Client: The site on this Smr domain-containing protein from Ceratobasidiaceae mixes exposed greasy side chains with many charged ones. How can a minibinder cover the former while accommodating the latter?

The target is MSLAHQDPHYESLRAQARQAGDNMSKSFEDAQKAFERGQKAKAKQLSDAGRRYQAEMKRLDAEASKWVHERKSKLNSGEKDGLDLHGLYVNEAVTLAEDGIRDARNRGQEELRLIVGRGSHSPKNMAKLKPAIISLLSRKRLDFTADPRNEGVIVVHF

The starting binder is VVDELAELLESFEDSDDEIVQSIGFSLYVKFFQFYYKYIRENGVSDFDAFSPEFLAEFLESLE

Here is the predicted structure of the unmutated complex.
Amino acid sequence: MSLAHQDPHYESLRAQARQAGDNMSKSFEDAQKAFERGQKAKAKQLSDAGRRYQAEMKRLDAEASKWVHERKSKLNSGEKDGLDLHGLYVNEAVTLAEDGIRDARNRGQEELRLIVGRGSHSPKNMAKLKPAIISLLSRKRLDFTADPRNEGVIVVHF
Amino acid sequence: VVDELAELLESFEDSDDEIVQSIGFSLYVKFFQFYYKYIRENGVSDFDAFSPEFLAEFLESLE
């Protein structure tokens, strides 16, 4: 079980982000209703509020992902050369993978392990994350192989 | 990216045509409703709204 999924700070950040997202959705719903009633000024105020909630949601989710990455990096650096991306949001995991690839190249590593899933805990997340990481590697023209013993691991070869 | 698409849809509010203004605002609101749903369902916190996958799914949601 991941330390991140049980940590009160991480869970608080994700809960706040979900609340901001729910507020965003309600604001836009109310903006549409106001617009349908001909209340253009009110509709604009509500859509602007929705945009502010969207920015807040993005900020909180980025903070949660950064917190998880910093802890996973420390754990990985103590045992294995690998970057644990499982359970992260897809676009944040892609950003962290780009950083990890750059760092691995700068250190002269021959390979980097990218963990995109662990067991059966996050099949929906791995179903989205793995193709996104493969797409990133293809765009950067990097050689990679699937770990034949673990479909949740991609090995990048430098 | 998301902001750029939002600004494009917002620009329809400057049109002299009331139908274009109404369509632009409705699309703007629908875009952000879809954006939130997409983020929640796909486990993303920010993504390029111009990706072909996202845009195809957004257009389907309008039907």

Consultant: All structures and binding effects here are predictions from modelled interfaces, not measurements. Initially, the binder's second helix lies across the target's Met24, Phe28 and Phe35, and the following loop reaches the target's Tyr89 and Val90.

Client: What does G43N+V44L do in that loop?

Consultant: It is computed to be favorable and becomes the parent sequence. Where glycine only grazed target Tyr89, Asn43 forms a backbone-to-backbone hydrogen bond with target Val90. The longer Leu44 keeps valine's packing on Val90 and also reaches target Asn91. Either substitution may help seat the loop.

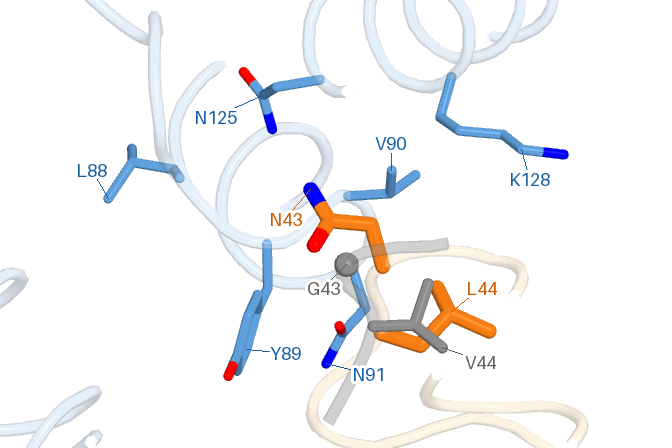
G43N+V44L beside target Tyr89, Val90 and Asn91, with old side chains gray, new ones orange and target residues blue. Dashes in these pictures mark polar contacts in a single prediction; only those that persist from model to model count as bonds in the text.

Client: And F32K+E41W, in the second helix?

Consultant: The computed effect is neutral, so the parent stays. Lys32 keeps phenylalanine's packing on target Phe28 and Gln54, trades Arg51 for Met24, and hydrogen-bonds to Gln54. Its long hydrocarbon stem may stand in for the ring. Position 41 hardly meets the target either way.

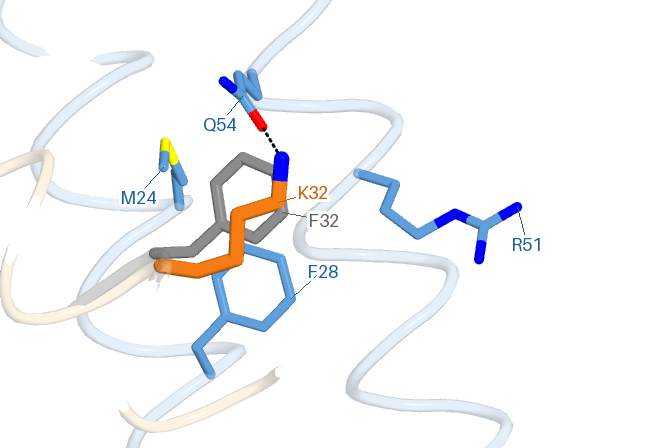
F32K with target Met24, Phe28, Arg51 and Gln54.

Client: What about K30H+I39N on the same helix?

Consultant: That candidate is computed to be unfavorable. Neither residue at 30 makes lasting contact, but Ile39 rested on target Met57 and the polar Asn39 does not, which may be the cost.

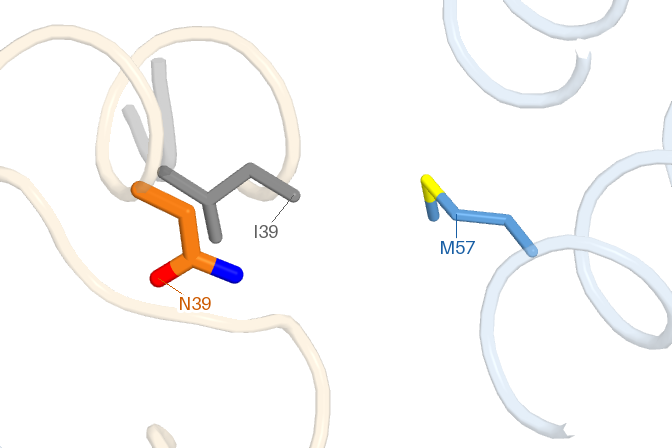
I39N with target Met57.

Client: How does S26A+K30E compare?

Consultant: It is predicted to make no real difference. Binder position 26 only brushes target Gln32 as serine or alanine, and position 30 stays uninvolved despite its reversed charge.

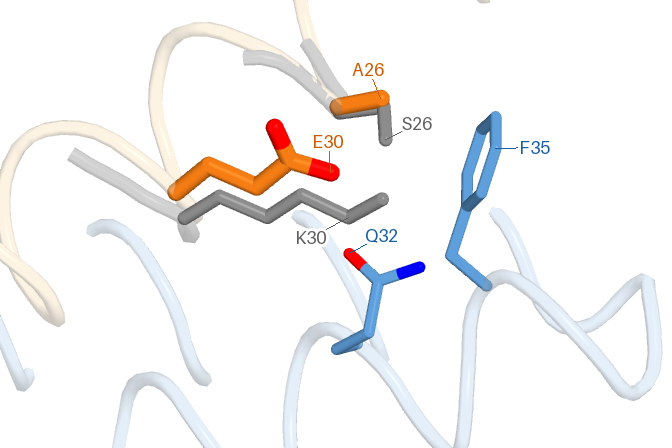
S26A+K30E near target Gln32 and Phe35.

Client: And Y28W+V29I, in the middle of that helix?

Consultant: The pair is computed to be unfavorable. Trp28 still leans on target Arg51 but lacks tyrosine's hydrogen bond to it. Ile29 adds target Ala31 to valine's contacts, Phe28 and Gln32, so extra packing apparently fails to compensate.

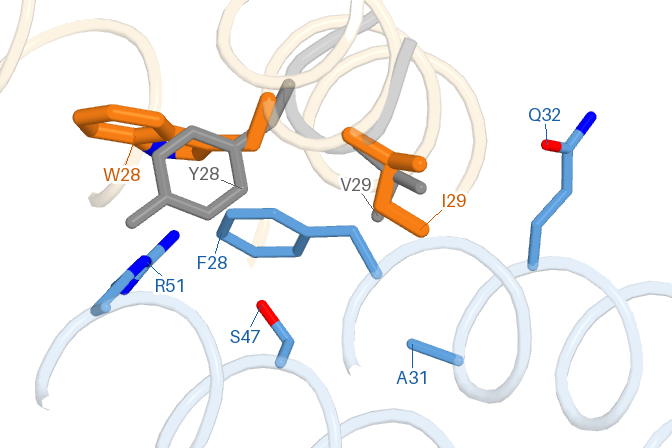
Y28W+V29I with target Phe28, Ala31, Gln32 and Arg51.

Client: What of Y28E+V29Y there, plus F47D in the loop?

Consultant: This combination is computed to be favorable and becomes the parent sequence. Glu28 replaces tyrosine's hydrogen bond to target Arg51 with a salt bridge, hydrogen-bonds to target Ser47 and packs on target Phe28. Tyr29 covers that same ring and reaches target Glu29. Position 47 has no stable contact before or after. Pairing a carboxylate with arginine plausibly helps, though the credit cannot be divided.

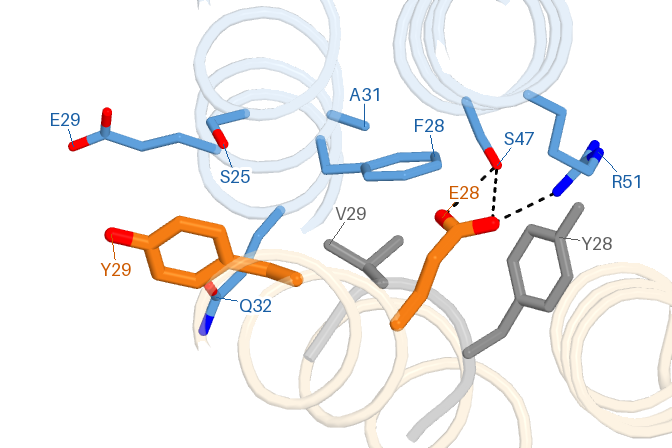
Y28E+V29Y with target Phe28, Glu29, Ser47 and Arg51.

Client: How about Y36N in the helix with D46S in the loop?

Consultant: Computed to be favorable, this candidate takes over as parent. Tyr36 hydrogen-bonded to the target's Arg18 backbone. The shorter Asn36 bonds instead to the target's Gly21 backbone and Ser25, keeping contact with Met24 but not Met57. Ser46 gives up aspartate's salt bridge to target Lys58, packs on Met57 and hydrogen-bonds to target Asp61. A small neutral hydroxyl probably suits that acidic neighbor.

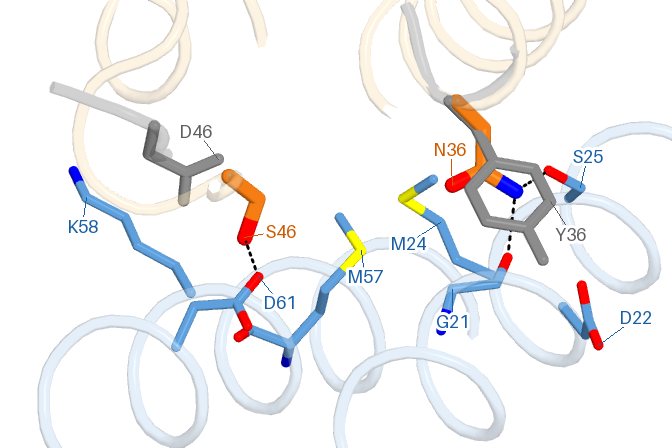
Y36N+D46S with target Gly21, Ser25, Met57, Lys58 and Asp61, the old binder laid onto the new pose.

Client: What happens with Q21R+F32L, both in the second helix?

Consultant: They are computed to be strongly unfavorable. Arg21 retains glutamine's contact with target Phe35 but brings positive charge near target Lys40. Leu32 touches only target Phe28, whereas phenylalanine also reached Met24 and Gln54. Repulsion and shorter reach could both contribute.

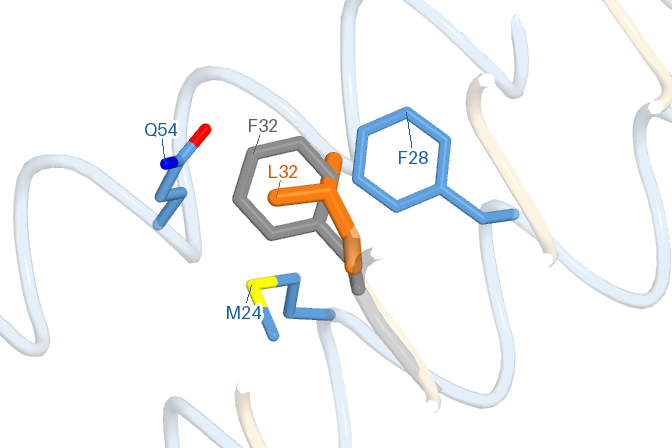
F32L with target Met24, Phe28 and Gln54.

Client: And Q21F with the loop substitutions L44E+S46D?

Consultant: The computed effect is strongly unfavorable. Phe21 adds packing on target Lys40, but Glu44 loses leucine's hold on target Val90 and Asn91. Asp46 recovers the salt bridge to target Lys58 while losing serine's contacts with Met57 and Asp61. Acids seem poorly matched to these loop positions.

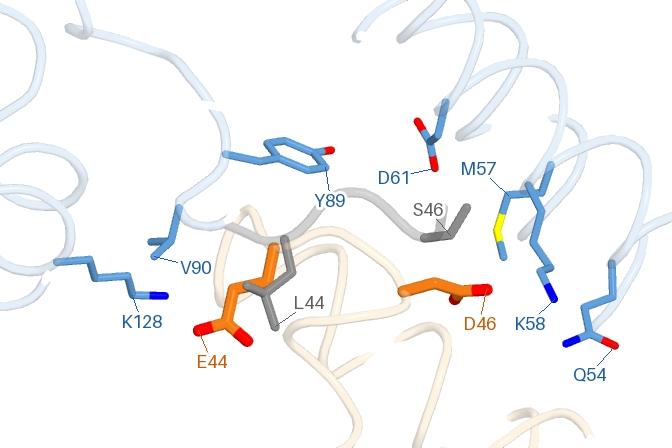
L44E+S46D with target Met57, Lys58, Asp61 and Val90.

Client: What does E28Y+Y29F do to the helix?

Consultant: It is computed to be unfavorable. Tyr28 packs on target Phe28 and Arg51 but forfeits glutamate's salt bridge and its hydrogen bond to target Ser47. Phe29 loses tyrosine's contact with target Gln32. This fits a preference for an acid at binder position 28, without isolating it.

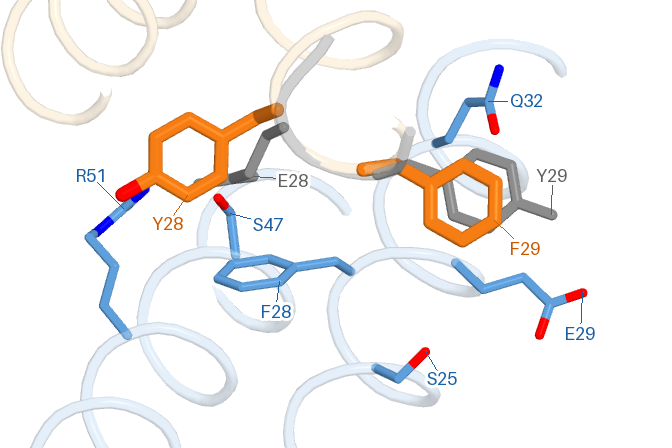
E28Y+Y29F with target Phe28, Gln32, Ser47 and Arg51.

Client: How about D14A in the first helix, with D47N in the loop?

Consultant: The prediction is essentially unchanged, and the parent stands. Ala14 drops aspartate's salt bridge to target Lys44. Asp47, which in this parent lies against target Asp61 and Ala62, becomes an asparagine bonding to the target's Lys58 backbone. The changes may offset each other, or both may matter little.

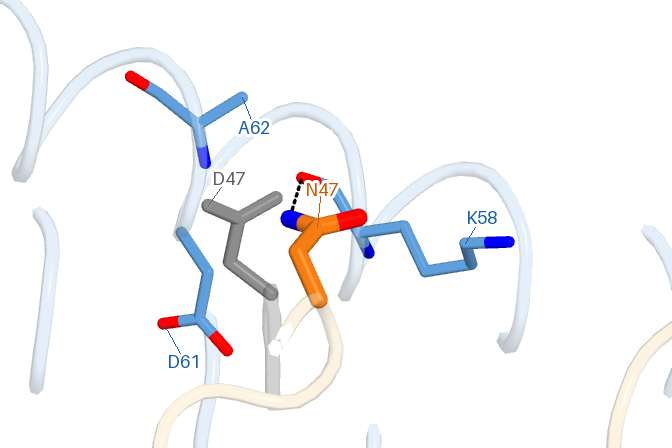
D47N with target Lys58, Asp61 and Ala62.

Client: And E10V+F25W, one in each helix?

Consultant: Together they are computed to be unfavorable. Val10 still touches target Arg51 but cannot form glutamate's salt bridges to it and Lys44. Trp25 meets the same target residues as phenylalanine: Ala31, Phe35, Ala43, Lys44 and Ser47. The lost charge pairing is the more visible explanation, although tryptophan's bulk may also matter.

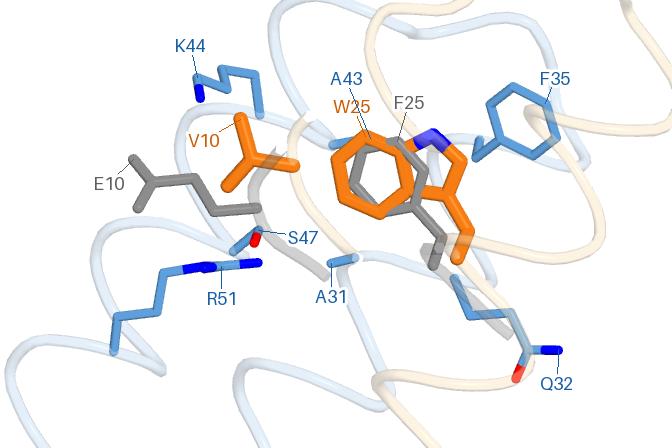
E10V+F25W with target Ala31, Phe35, Lys44 and Arg51.

Client: What about D3Y+N36I, also across both helices?

Consultant: This candidate is computed to be neutral and is not kept. Tyr3 loses aspartate's salt bridge to target Lys58. Ile36 exchanges asparagine's hydrogen bonds for packing on target Met57, still covering Gly21 and Met24. Position 36 thus seems to accept polar or greasy side chains of modest size.

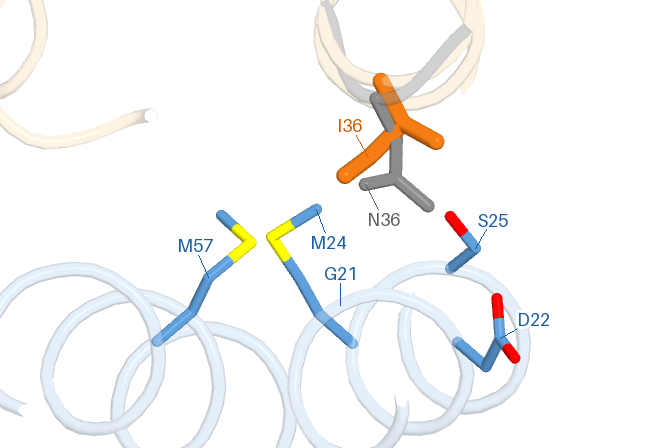
N36I with target Gly21, Met24, Ser25 and Met57.

Client: How does F25R+F32L fare with D48A in the loop?

Consultant: It is computed to be strongly unfavorable. Arg25 retains only target Phe35 from phenylalanine's broad patch, which probably suits a ring better than a charge. Leu32 keeps phenylalanine's partners this time, so contacts show no fault there. Ala48 packs on target Asn91 in place of a backbone hydrogen bond.

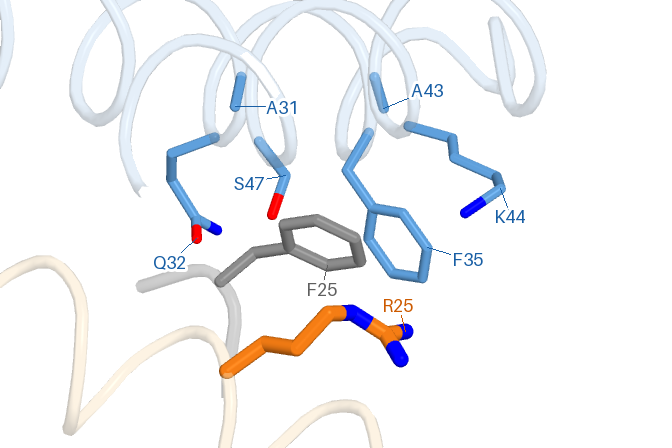
F25R with target Ala31, Phe35, Ala43, Lys44 and Ser47.

Client: And E10L+F25K+Q33A, in the helices?

Consultant: The computed result is strongly unfavorable. Lys25 touches target Phe35 and hydrogen-bonds to Ser47 but leaves the rest of phenylalanine's patch. Leu10, like valine, lacks the salt bridges to target Lys44 and Arg51. Position 33 is peripheral before and after, so positions 10 and 25 are the likelier causes.

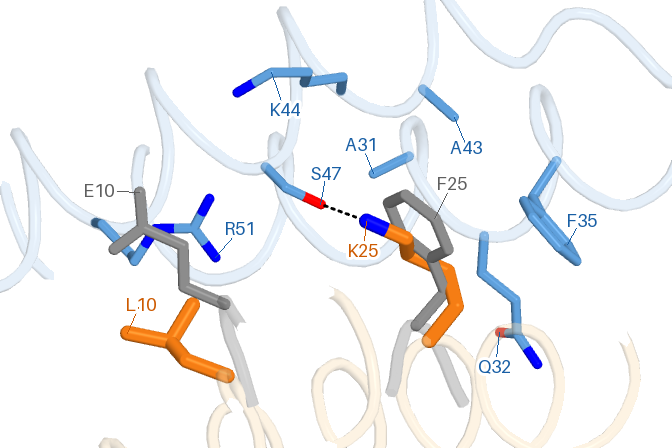
E10L+F25K with target Phe35, Lys44, Ser47 and Arg51.

Client: What of N42D+S46E, where helix meets loop?

Consultant: It is computed to be unfavorable. Asp42 loses asparagine's hydrogen bond to target Lys128 and rests on Lys124 instead. Glu46, like aspartate, pairs with target Lys58 while giving up Met57 and Asp61, again apparently a poor exchange.

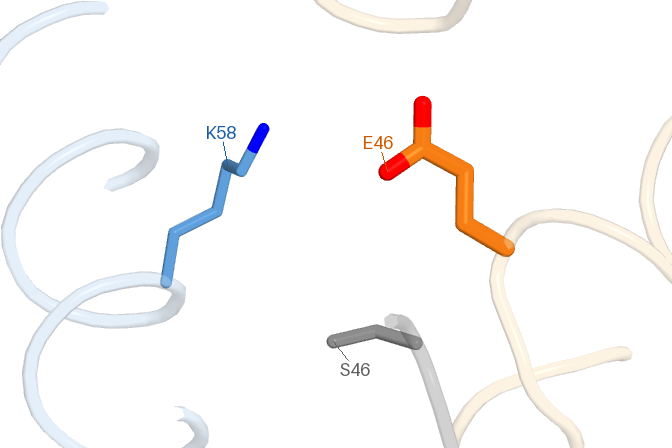
S46E with target Lys58, the old binder laid onto the new pose.

Client: Which design comes out best?

Consultant: The one carrying Y28E+V29Y+Y36N+G43N+V44L+D46S+F47D. It is computed to be far more favorable than the start, with a confidently predicted interface.

Its sequence is VVDELAELLESFEDSDDEIVQSIGFSLEYKFFQFYNKYIRENNLSSDDAFSPEFLAEFLESLE

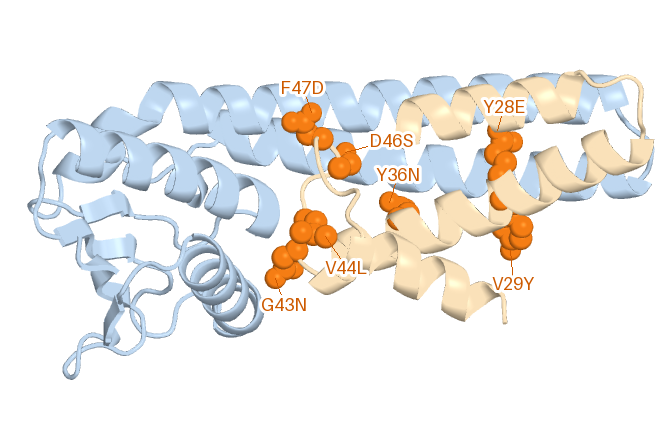
The whole final complex, with the target pale blue, the binder pale orange and side chains that differ from the start as orange spheres.

Client: So what does this target want from a binder?

Consultant: The predictions favor aromatic cover with acids alongside, although every candidate combines substitutions, so individual roles are inferred. Binder Phe25 covers the patch around target Phe35, while Tyr29 and Phe32 lie against target Phe28. Binder Glu10 and Glu28 pair with target Arg51, with Glu10 also reaching Lys44. Position 36 suits a modest side chain, polar or not. In the loop, the predictions favor Asn43 and a greasy Leu44 against target Val90, and a small neutral Ser46 beside target Asp61.

They disfavor positive charge at binder positions 21 and 25, acids at 44 and 46, greasy replacements for Glu10, aromatics in place of Glu28, and possibly leucine at 32.